How can a small helical protein hold a surface that is both acidic and aromatic? The target is a Cache domain-containing protein from Nocardioidaceae. At the site in question, its loops carry the acids D124, E126, D148, D153, D154 and D218 among the rings of F122, F127, Y146, Y149 and Y155. One basic residue, R205, sits on a nearby strand. A binder here has to satisfy charge and cover greasy surface at the same time, often with neighbouring side chains.

The binder is a 66-residue minibinder that meets the target with two helices. In the starting design, helix 1 places R5 and K6 near target acids, E8 and D12 near target R205, and M13, I16, F17 and Y20 over P129 and F127. Helix 2 adds K45, L49 and R56. All structures and binding effects described here come from a prediction model; none has been measured in a laboratory.

Target sequence: MARTSTAPTAPHDPKVAADVEAVIATLGGMVEAAFHVVDQIAGLVARQVGGPGARTRARLAGVEDLAGSYVGDSQHPVRGAGFVAAVGFLVDQPWWLEWFAAGEDGRSHRMVSQTDPDGAGFYDYEFLPWYVVPRDTGHRHVTGPYIDYVCTDDYNMTYTAPVVLEGRFAGVAGADVGVQTAESILMPSLRAASRRVAVVNQQGRVVASNSGRHLCGDLVSDVDVPALWERPSPALHVLPGLPLGVLELGS

Starting binder sequence: SKTKRKIESAYDMFLIFLDYIQKKAVEDGLSEEEVEEYIERNLEKFLALVKKILKRGIENGDDDDD

A model of the two together, with the target as the first chain:
Amino acid sequence: MARTSTAPTAPHDPKVAADVEAVIATLGGMVEAAFHVVDQIAGLVARQVGGPGARTRARLAGVEDLAGSYVGDSQHPVRGAGFVAAVGFLVDQPWWLEWFAAGEDGRSHRMVSQTDPDGAGFYDYEFLPWYVVPRDTGHRHVTGPYIDYVCTDDYNMTYTAPVVLEGRFAGVAGADVGVQTAESILMPSLRAASRRVAVVNQQGRVVASNSGRHLCGDLVSDVDVPALWERPSPALHVLPGLPLGVLELGS
Amino acid sequence: SKTKRKIESAYDMFLIFLDYIQKKAVEDGLSEEEVEEYIERNLEKFLALVKKILKRGIENGDDDDD
């Protein structure tokens, strides 16, 4: 006898399930496209600075062209990308971001930030989740939606993975997707879904939804989203290993 | 409001920093003065961000549900 179940007569609504699955698939595709960029930068950095010799900014020279090829492509969702060095990793610059972002002209530009700890506006990235979580866990991470005063005063999503050389943390490779771009990518599947759903992070902050009561940056208050992350729920569909998911909202 | 949500998101990052500095103080043996200096610098950054968000909200006519 085959292992096919004859059991539950309780109906599944394939339309509702397929609608939610489409949102999950779109979210997953966007996330993996961003991590593809991250992984390419991580591999380049490992090759360029993994060998013998002083670890200097000069050994990051290939990052500009690689990151720029994505950031400068108007058809690609990534609008920022690069490598952020672990504090003290580079002998000539203890704090350093090799980072490139799309300008208003659609071209890749090097980000300028204050990296002198004594300078006004010093960018202390050592506490930011996109740096800290990969460093401490050894796993990739998605941070956001959040606002970063260095890059923009609007919502961003940052995708990072640790670069580890000879068992030691060298820094993070990363990519940014603005929330407006994320909404544009997600909205066709969100609009087509028959149920109300929201893309949320682990704290319950909304990235995008098909509900007028759940705007980007809103904290979902009618459900305890952090608690749902700890216990399996049919209402929450988590991307494996990431603090991002699709929440089915009540009517 | 959109302005309020942005300020809340900026404040989330400052709270994360406070948790971080507690760990760093223990792990790195930071003095009370070193911890205070880190907090002061990051408070200044947070306030600058809040001011920028508020200014942008005033200029753009933020729509407030409250």
């Amino acid at each position: 006898m085959a292992r096919t179940s004859t059991a539950p007569t309780a109906p599944h609504d394939p339309k509702v399930a397929a609608d939610v699955e489409a949102v999950i698939a779109t979210l997953g595709g966007m996330v993996e496209a961003a991590f593809h960029v991250v992984d390419q930068i991580a591999g380049l950095v490992a090759r360029q600075v993994g060998g013998p010799g002083a670890r200097t900014r000069a050994r990051l020279a290939g990052v500009e062209d690689l990151a720029g090829s994505y950031v400068g492509d108007s058809q690609h969702p990534v609008r920022g990308a690069g490598f952020v060095a672990a504090v003290g990793f580079l002998v000539d610059q203890p704090w350093w971001l090799e980072w490139f972002a799309a300008g208003e002209d659609g071209r890749s530009h090097r980000m300028v930030s204050q990296t002198d700890p004594d300078g006004a506006g010093f960018y202390d990235y050592e506490f930011l989740p996109w740096y800290v979580v990969p460093r401490d866990t050894g796993h990739r991470h998605v941070t956001g939606p959040y606002i970063d005063y260095v890059c923009t005063d609007d919502y961003n999503m940052t995708y990072t993975a640790p670069v580890v050389l000879e068992g030691r943390f060298a820094g993070v490779a990363g990519a940014d997707v603005g929330v407006q771009t994320a909404e544009s990518i997600l909205m066709p599947s969100l609009r087509a879904a028959s149920r109300r759903v929201a893309v949320v992070n682990q704290q319950g902050r909304v990235v995008a939804s098909n509900s007028g009561r759940h705007l980007c940056g809103d904290l979902v208050s009618d459900v305890d989203v952090p608690a749902l992350w700890e216990r399996p729920s049919p209402a929450l569909h988590v991307l494996p290993g990431l603090p991002l998911g699709v929440l089915e909202l009540g009517s | 409001s959109k302005t309020k949500r942005k300020i809340e998101s900026a404040y989330d990052m400052f709270l994360i920093f406070l948790d971080y500095i507690q760990k760093k103080a223990v792990e790195d043996g930071l003095s009370e003065e070193e911890v205070e200096e880190y907090i002061e610098r990051n408070l200044e950054k947070f306030l600058a961000l809040v001011k920028k968000i508020l200014k942008r909200g005033i200029e753009n006519g933020d729509d407030d549900d409250d």

## S9V/F17Y

Binder S9 lies against target Y155, and binder F17 lies against target F127. What happens when S9 becomes valine and F17 becomes tyrosine?

The double mutant scores far above the starting design, so both mutations are carried forward. S9 touches only Y155, whereas V9 reaches Y146, Y155, R205 and the target's G217. Y17 stays on F127. The gain comes despite the loss of E8's salt bridge with R205 and of a backbone hydrogen bond from R5 to Y155. A nonpolar side chain probably suits the surface around position 9 better than a small polar one, but the two mutations are not separated.

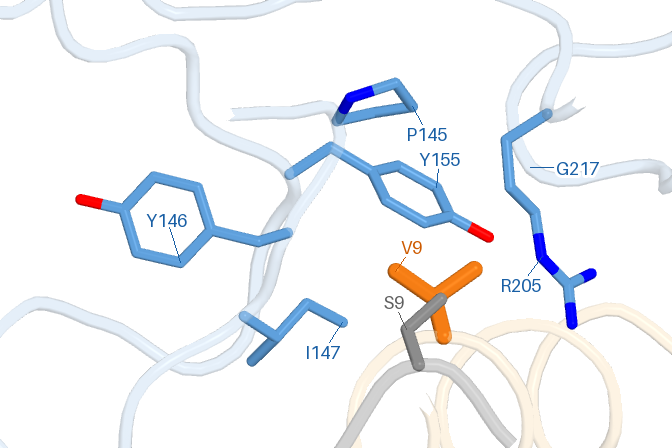
Close-up of S9V, with the old side chain in gray, the new one in orange, and target residues P145, Y146, I147, Y155, R205 and G217 in blue. Dashes in these pictures mark polar contacts in a single prediction; some don't hold up in repeat predictions, and the text doesn't count them.

## A10Q/D12F

Binder A10 sits close to target I147 with little contact, and D12 forms a salt bridge with target R205. What if A10 becomes glutamine and D12 becomes phenylalanine?

The predicted effect is negative, and the best design so far stays as it was. Q10 does gain something: its side chain hydrogen-bonds to the backbone of I147 and packs there. F12, however, gives up the salt bridge and rests on target Q203 instead. I16 also loses P129, and L49 loses I147 and D148. Swapping a charge partner of R205 for an uncharged ring is a likely cost, though the pair was tested only together.

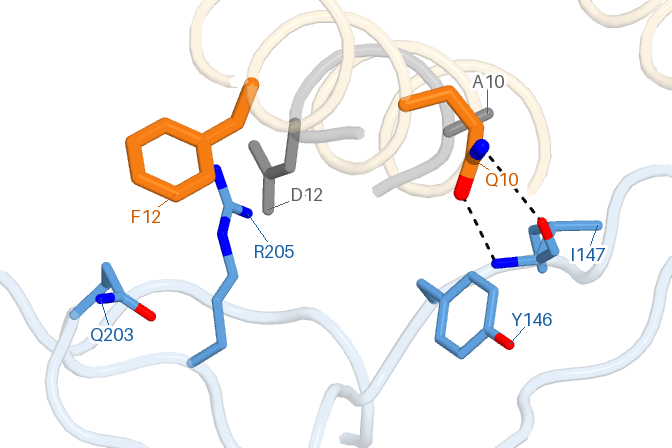
Close-up of D12F and A10Q, with target residues Y146, I147, Q203 and R205.

## Y20V

In the best design so far, binder Y20 packs on target F127, P129 and V132. Can valine do the same work?

Valine is predicted to impair binding, and Y20 is kept. V20 still touches F127 but no longer reaches P129 or V132. The smaller side chain presumably covers less of this nonpolar patch, and it brings no polar group in compensation.

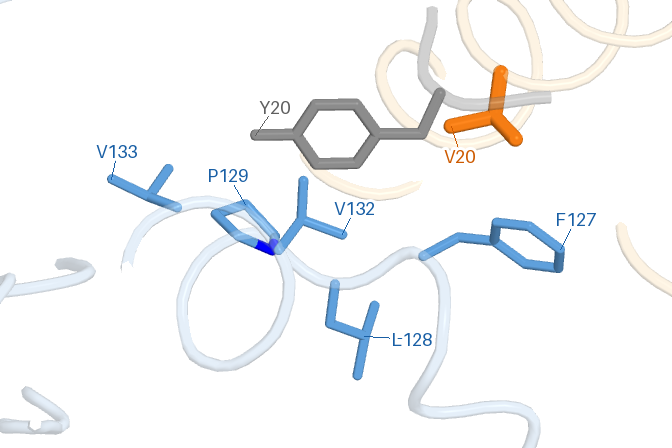
Close-up of Y20V, with target residues F127, L128, P129, V132 and V133.

## V9I

Binder V9 packs on target Y146, Y155, R205 and G217. Isoleucine is one carbon larger and just as nonpolar. What does the extra carbon do?

This mutant scores far below the best design so far, which keeps V9. I9 touches the same four target residues, so its own contacts do not explain the drop. Elsewhere, Y20 loses P129 and L49 loses D148. The space at position 9 may simply be too tight for more bulk.

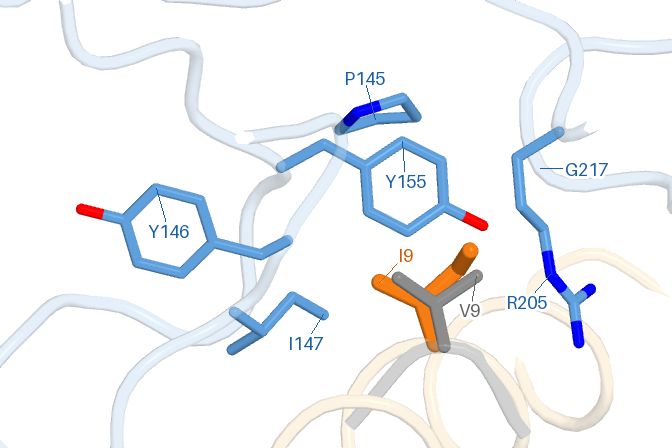
Close-up of V9I, with target residues P145, Y146, I147, Y155, R205 and G217.

## Y20N

Return to binder Y20, on target F127, P129 and V132. What if it becomes asparagine, which is smaller but polar?

Asparagine is predicted to improve binding, and N20 joins the best design so far. It gives up P129 but keeps F127 and V132, and its side chain forms a hydrogen bond to the backbone of F127. That bond is the likely advantage: valine, also small, cannot make it.

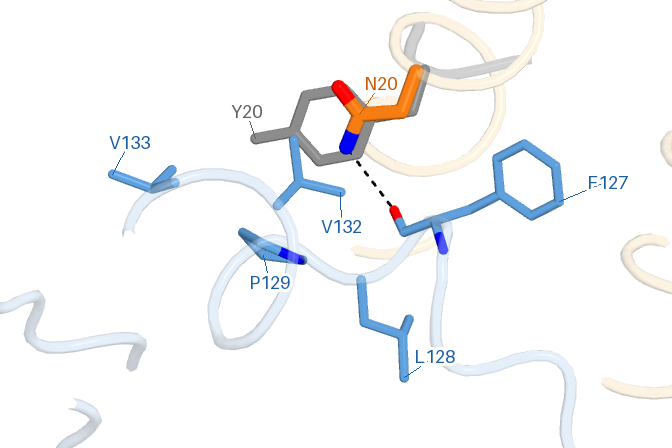
Close-up of Y20N, with target residues F127, L128, P129, V132 and V133.

## M13N/R56K

Binder M13 packs on target P129, T143 and Y146, while R56 holds a salt bridge with target D153. What if M13 becomes asparagine and R56 becomes lysine?

Together they are predicted to diminish binding, so neither is kept. K56 preserves the salt bridge with D153. N13 makes only slight contact with L128, P129, Y146 and I147, and K6 loses a hydrogen bond to the backbone of D153. A short polar side chain is probably a poor substitute for methionine on this largely nonpolar patch, but the test does not isolate it.

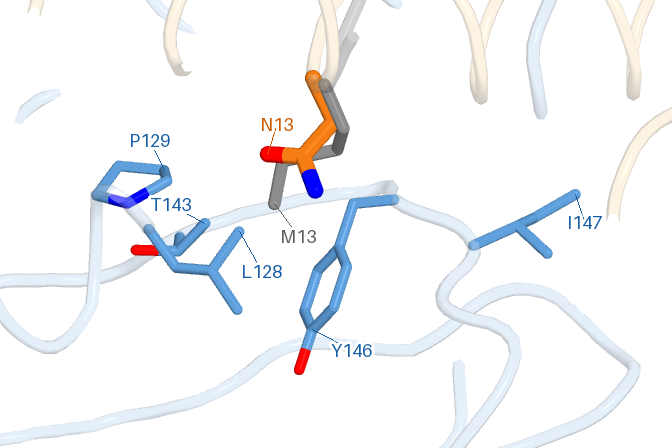
Close-up of M13N, with target residues L128, P129, T143, Y146 and I147.

## E8D/D12G

Binder E8 and D12 both form salt bridges with target R205. What happens if E8 is shortened to aspartate and D12 is reduced to glycine?

The double mutant scores far below the best design so far and is set aside. D8 keeps its salt bridge and adds a hydrogen bond from its own backbone to R205. G12 has no lasting contact with the target. Farther along, Y17 loses a hydrogen bond to D124, and R41 loses both its packing on F122 and its salt bridge with D124. Removing the negative charge at position 12 may contribute, as it may have with D12F, yet each time a second mutation was present.

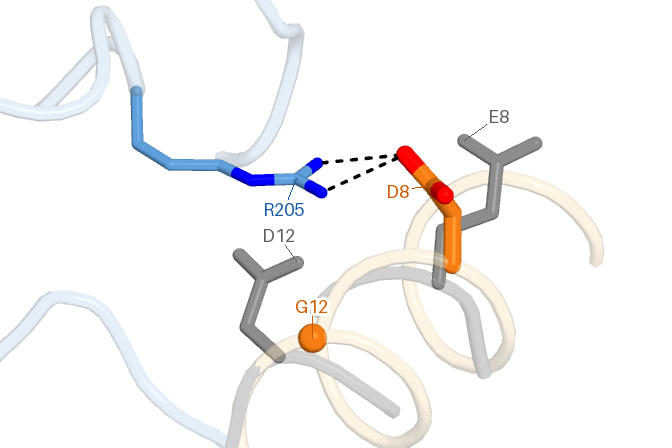
Close-up of E8D and D12G, with target residue R205.

## A48K/R56N

Binder A48 rests on target Y149, and R56 pairs with target D153. What if A48 becomes lysine and R56 becomes asparagine?

The predicted effect is close to nil, and the best design so far is unchanged. K48 still packs on Y149. N56 loses the salt bridge and only grazes D153, while K6 gains a salt bridge with D154. One charge pair may be making up for the other.

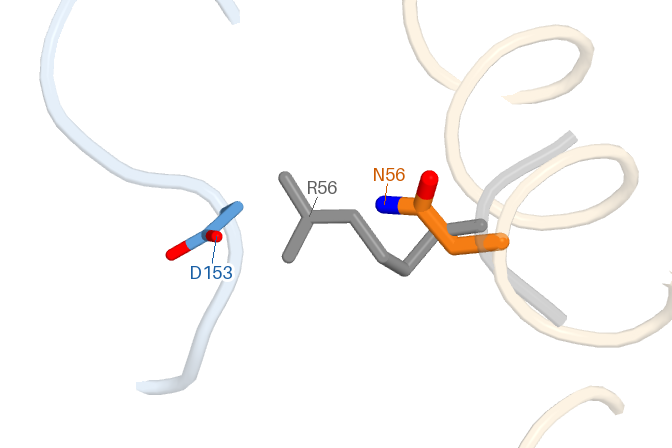
Close-up of R56N, with target residue D153.

## I21M/R41K

Binder I21 packs on target F127. R41 packs on target F122 and D124 and forms a salt bridge with D124. What if these become methionine and lysine?

Binding is predicted to weaken, so I21 and R41 remain. M21 still covers F127, and M13 picks up L128. K41 loses F122 and D124 and has only a marginal contact with P117; K6 also loses its hydrogen bond to the backbone of D153. The missing charge pair with D124 is a plausible cause, although I21M cannot be cleared.

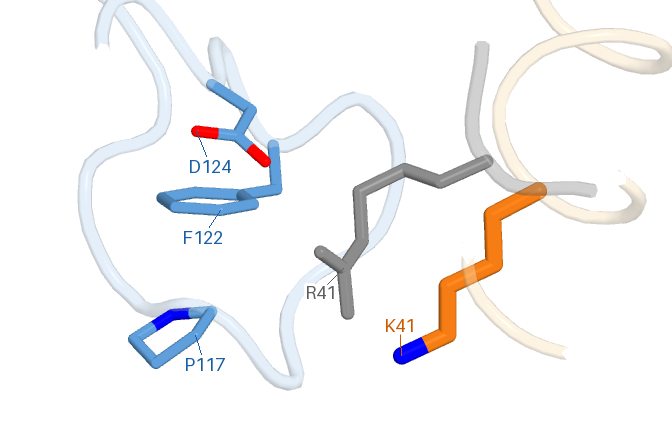
Close-up of R41K, with target residues P117, F122 and D124.

## Y17L/R56F

Binder Y17 hydrogen-bonds to target D124 and packs on D124, F127 and L128. R56 pairs with target D153. What if Y17 becomes leucine and R56 becomes phenylalanine?

This mutant scores level with the best design so far, which stands. L17 keeps only F127, and F56 packs on D153 without a salt bridge. Other contacts shift both ways: K6 trades a hydrogen bond to the D153 backbone for one to that of T152, K52 gains one to the backbone of Y149, and M13 gains L128, while R5 loses G217 and L49 loses D148. These exchanges may roughly cancel.

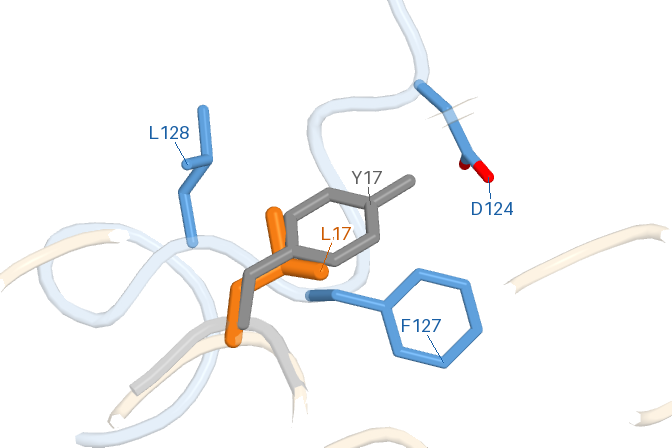
Close-up of Y17L, with target residues D124, F127 and L128.

## M13L

Binder M13 sits on target P129, T143 and Y146. Does leucine serve as well?

No clear change is predicted, and M13 is retained. L13 holds P129, loses T143 and Y146, and gains L128 and D148. Both side chains are nonpolar and of similar size, which probably explains why they are interchangeable here.

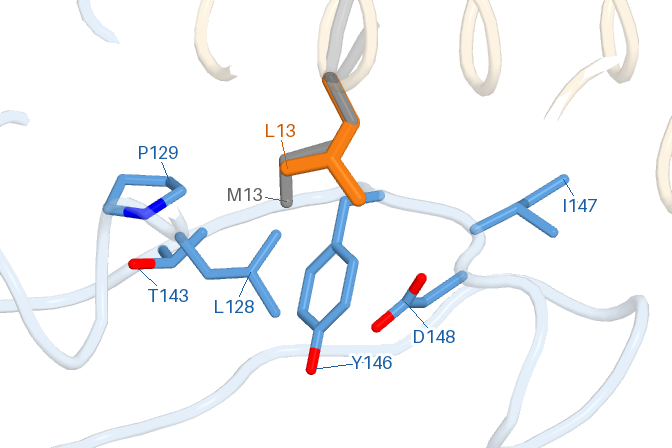
Close-up of M13L, with target residues L128, P129, T143, Y146, I147 and D148.

## Y38L

Binder Y38, on helix 2, packs on target F127. Does its aromatic ring matter, or will leucine do?

The two are predicted to be about equal, and Y38 stays. L38 also packs on F127, so nonpolar contact may be all that is needed at this position.

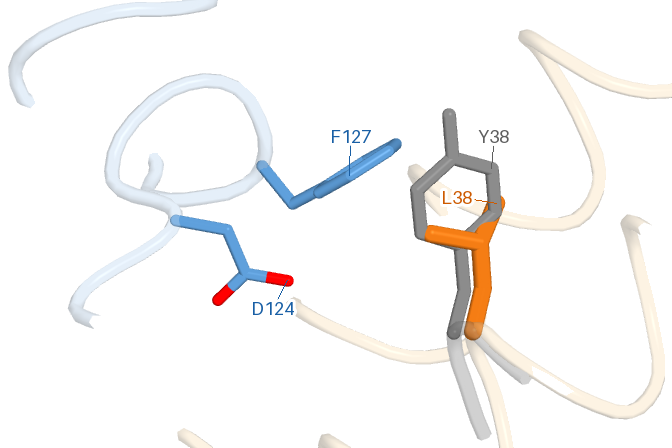
Close-up of Y38L, with target residues D124 and F127.

## A48L

Binder A48 packs on target Y149. Does a larger nonpolar side chain cover that ring better?

The mutant neither gains nor loses noticeably in predicted binding, and A48 remains. Despite its size, L48 has only fleeting contact with Y149. K6 gains a salt bridge with D154 but loses its hydrogen bond to the backbone of D153, a trade that may leave the total unchanged.

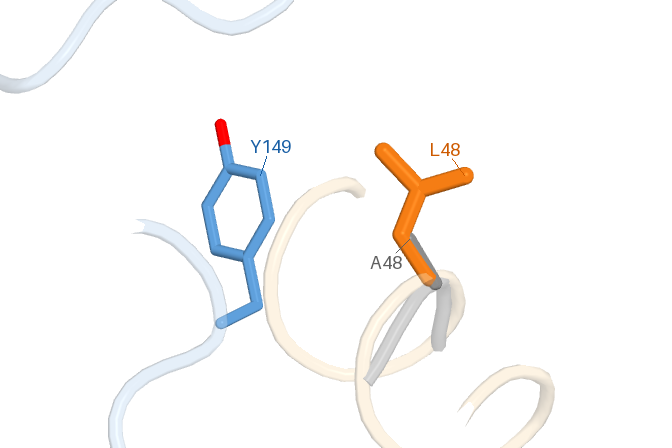
Close-up of A48L, with target residue Y149.

## R41N/I53L

Binder R41 packs on target F122 and D124 and pairs with D124. I53 lies near target I147 and D153 with little contact. What if they become asparagine and leucine?

The prediction is a draw, and the best design so far does not change. N41 loses the salt bridge, but its side chain hydrogen-bonds to D124 and to the backbone of F122. L53 has no stable target contact. Keeping a polar link to D124 may be what lets asparagine hold its place.

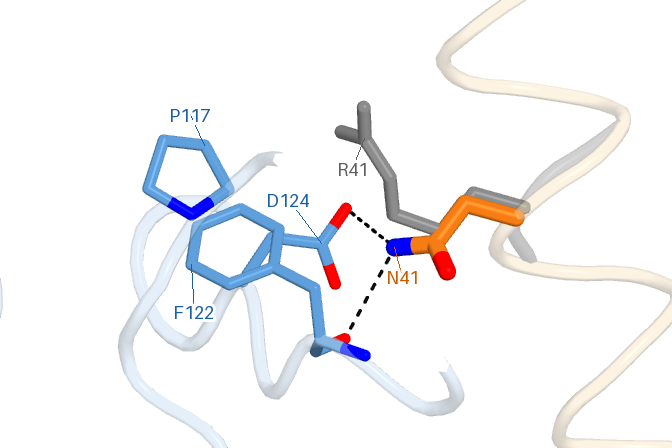
Close-up of R41N, with target residues P117, F122 and D124.

## Y17F/L49A

Binder Y17 hydrogen-bonds to target D124 and packs on D124, F127 and L128. L49 packs on target I147, D148 and Y149. What if Y17 loses its hydroxyl as phenylalanine and L49 shrinks to alanine?

This mutant is predicted to bind far worse and is not kept. The model does not place it reliably on the target, so its new contacts cannot be read. Y17L, paired with R56F, held level without the hydrogen bond to D124, so suspicion falls more on the lost bulk at position 49. That remains unproven.

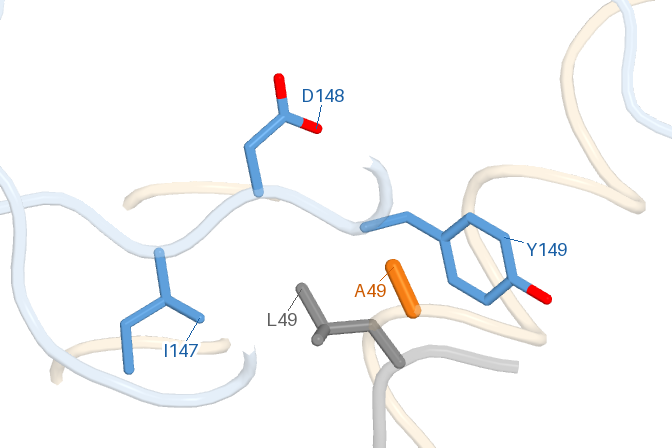
Close-up of L49A, with the variant laid onto the earlier design's pose and target residues I147, D148 and Y149.

## V9A/K45R

Binder V9 packs on target Y146, Y155, R205 and G217. K45 hydrogen-bonds to the backbone of target F122 and pairs with D124. What if V9 becomes alanine and K45 becomes arginine?

The predicted effect is negative, and V9 and K45 are kept. A9 retains only Y155. R45 keeps the bond to F122 and packs on Y149 but loses the salt bridge with D124, and K6 loses its hydrogen bond to the D153 backbone. Alanine is probably too small to fill the space that valine covers, though K45R may share the blame.

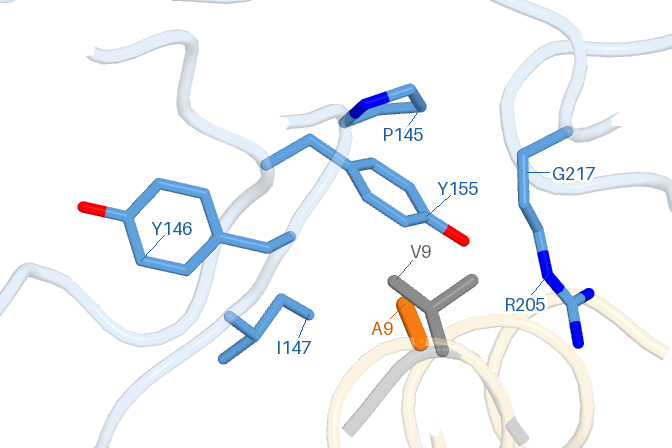
Close-up of V9A, with target residues P145, Y146, I147, Y155, R205 and G217.

## Y17A/K45M

Binder Y17 and K45 both engage target D124, the first by a hydrogen bond and the second by a salt bridge. What if Y17 becomes alanine and K45 becomes methionine?

The double mutant scores above the best design so far and replaces it. A17 keeps only F127. M45 gives up the salt bridge and the bond to the F122 backbone, but packs on Y123, D124 and Y149. K6 gains a salt bridge with D154, while K24 loses one with E126 and L49 loses D148. Methionine's nonpolar chain may suit the two tyrosines, but the gain belongs to the pair.

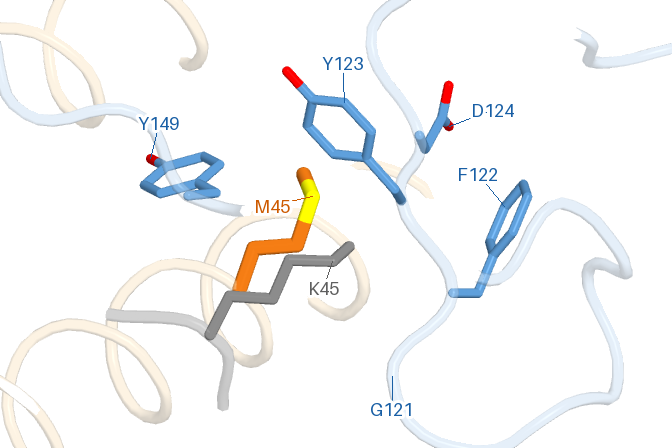
Close-up of K45M, with target residues G121, F122, Y123, D124 and Y149.

## M13L/A17S

Binder M13 packs on target P129, T143 and Y146, and A17 touches target F127. What if they become leucine and serine?

Predicted binding hardly moves, and the best design so far keeps M13 and A17. L13 holds P129 and Y146, loses T143, and gains L128 and Y149. S17 still packs on F127, and K24 regains its salt bridge with E126. Leucine again looks like a fair match for methionine, and serine is nearly as small as alanine.

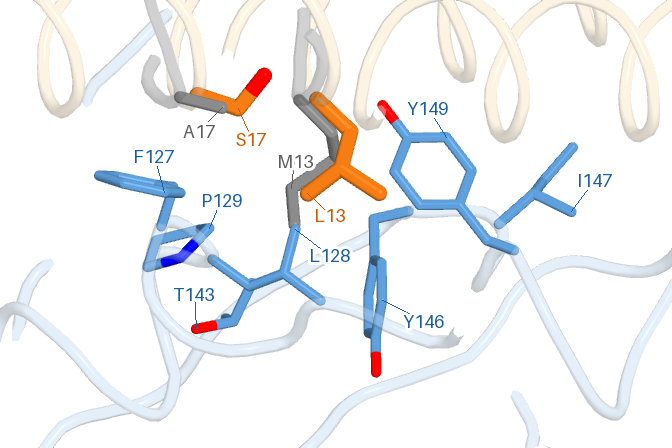
Close-up of M13L and A17S, with target residues F127, L128, P129, T143, Y146, I147 and Y149.

## What this target wants from a binder

The best design overall is the Y17A/K45M mutant. It differs from the start by S9V, F17A, Y20N and K45M, and is predicted to bind far better.

Final binder sequence: SKTKRKIEVAYDMFLIALDNIQKKAVEDGLSEEEVEEYIERNLEMFLALVKKILKRGIENGDDDDD

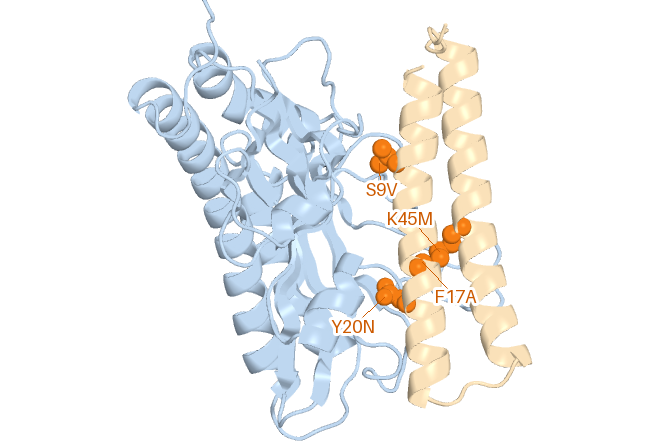
The whole final complex, with the target in pale blue, the binder in pale orange, and the side chains that differ from the start as orange spheres.

The predictions favor a nonpolar side chain of exactly the right size at position 9, against target Y146 and Y155. Valine fits; isoleucine alone is far worse, and alanine is worse in company with K45R. Position 20 favors asparagine, which bonds to the backbone of F127, over tyrosine, and tyrosine over valine.

Position 13 wants a nonpolar side chain, with methionine and leucine equivalent; asparagine did poorly, but alongside R56K. Position 49 probably needs leucine's bulk over I147 and Y149, though its only test included Y17F. Methionine at 45 looks favorable near Y123 and Y149, with the credit shared with Y17A.

For charge, the predictions favor keeping aspartate at 12 opposite R205, since both replacements lost ground, each with a partner mutation. Position 41 seems to need a polar link to D124: arginine and asparagine provide one, while the lysine mutant lost it and scored lower. K6, never mutated, sits well placed for D154.

Other positions are more forgiving. Position 17 accepts several side chains, position 38 takes tyrosine or leucine, and position 48 tolerates alanine, leucine or lysine. At 56, losing the salt bridge with D153 cost nothing clear in two double mutants. What to avoid, then, is extra bulk at 9, a purely nonpolar valine at 20, and, with less certainty, the loss of negative charge at 12 or of nonpolar cover at 13 and 49.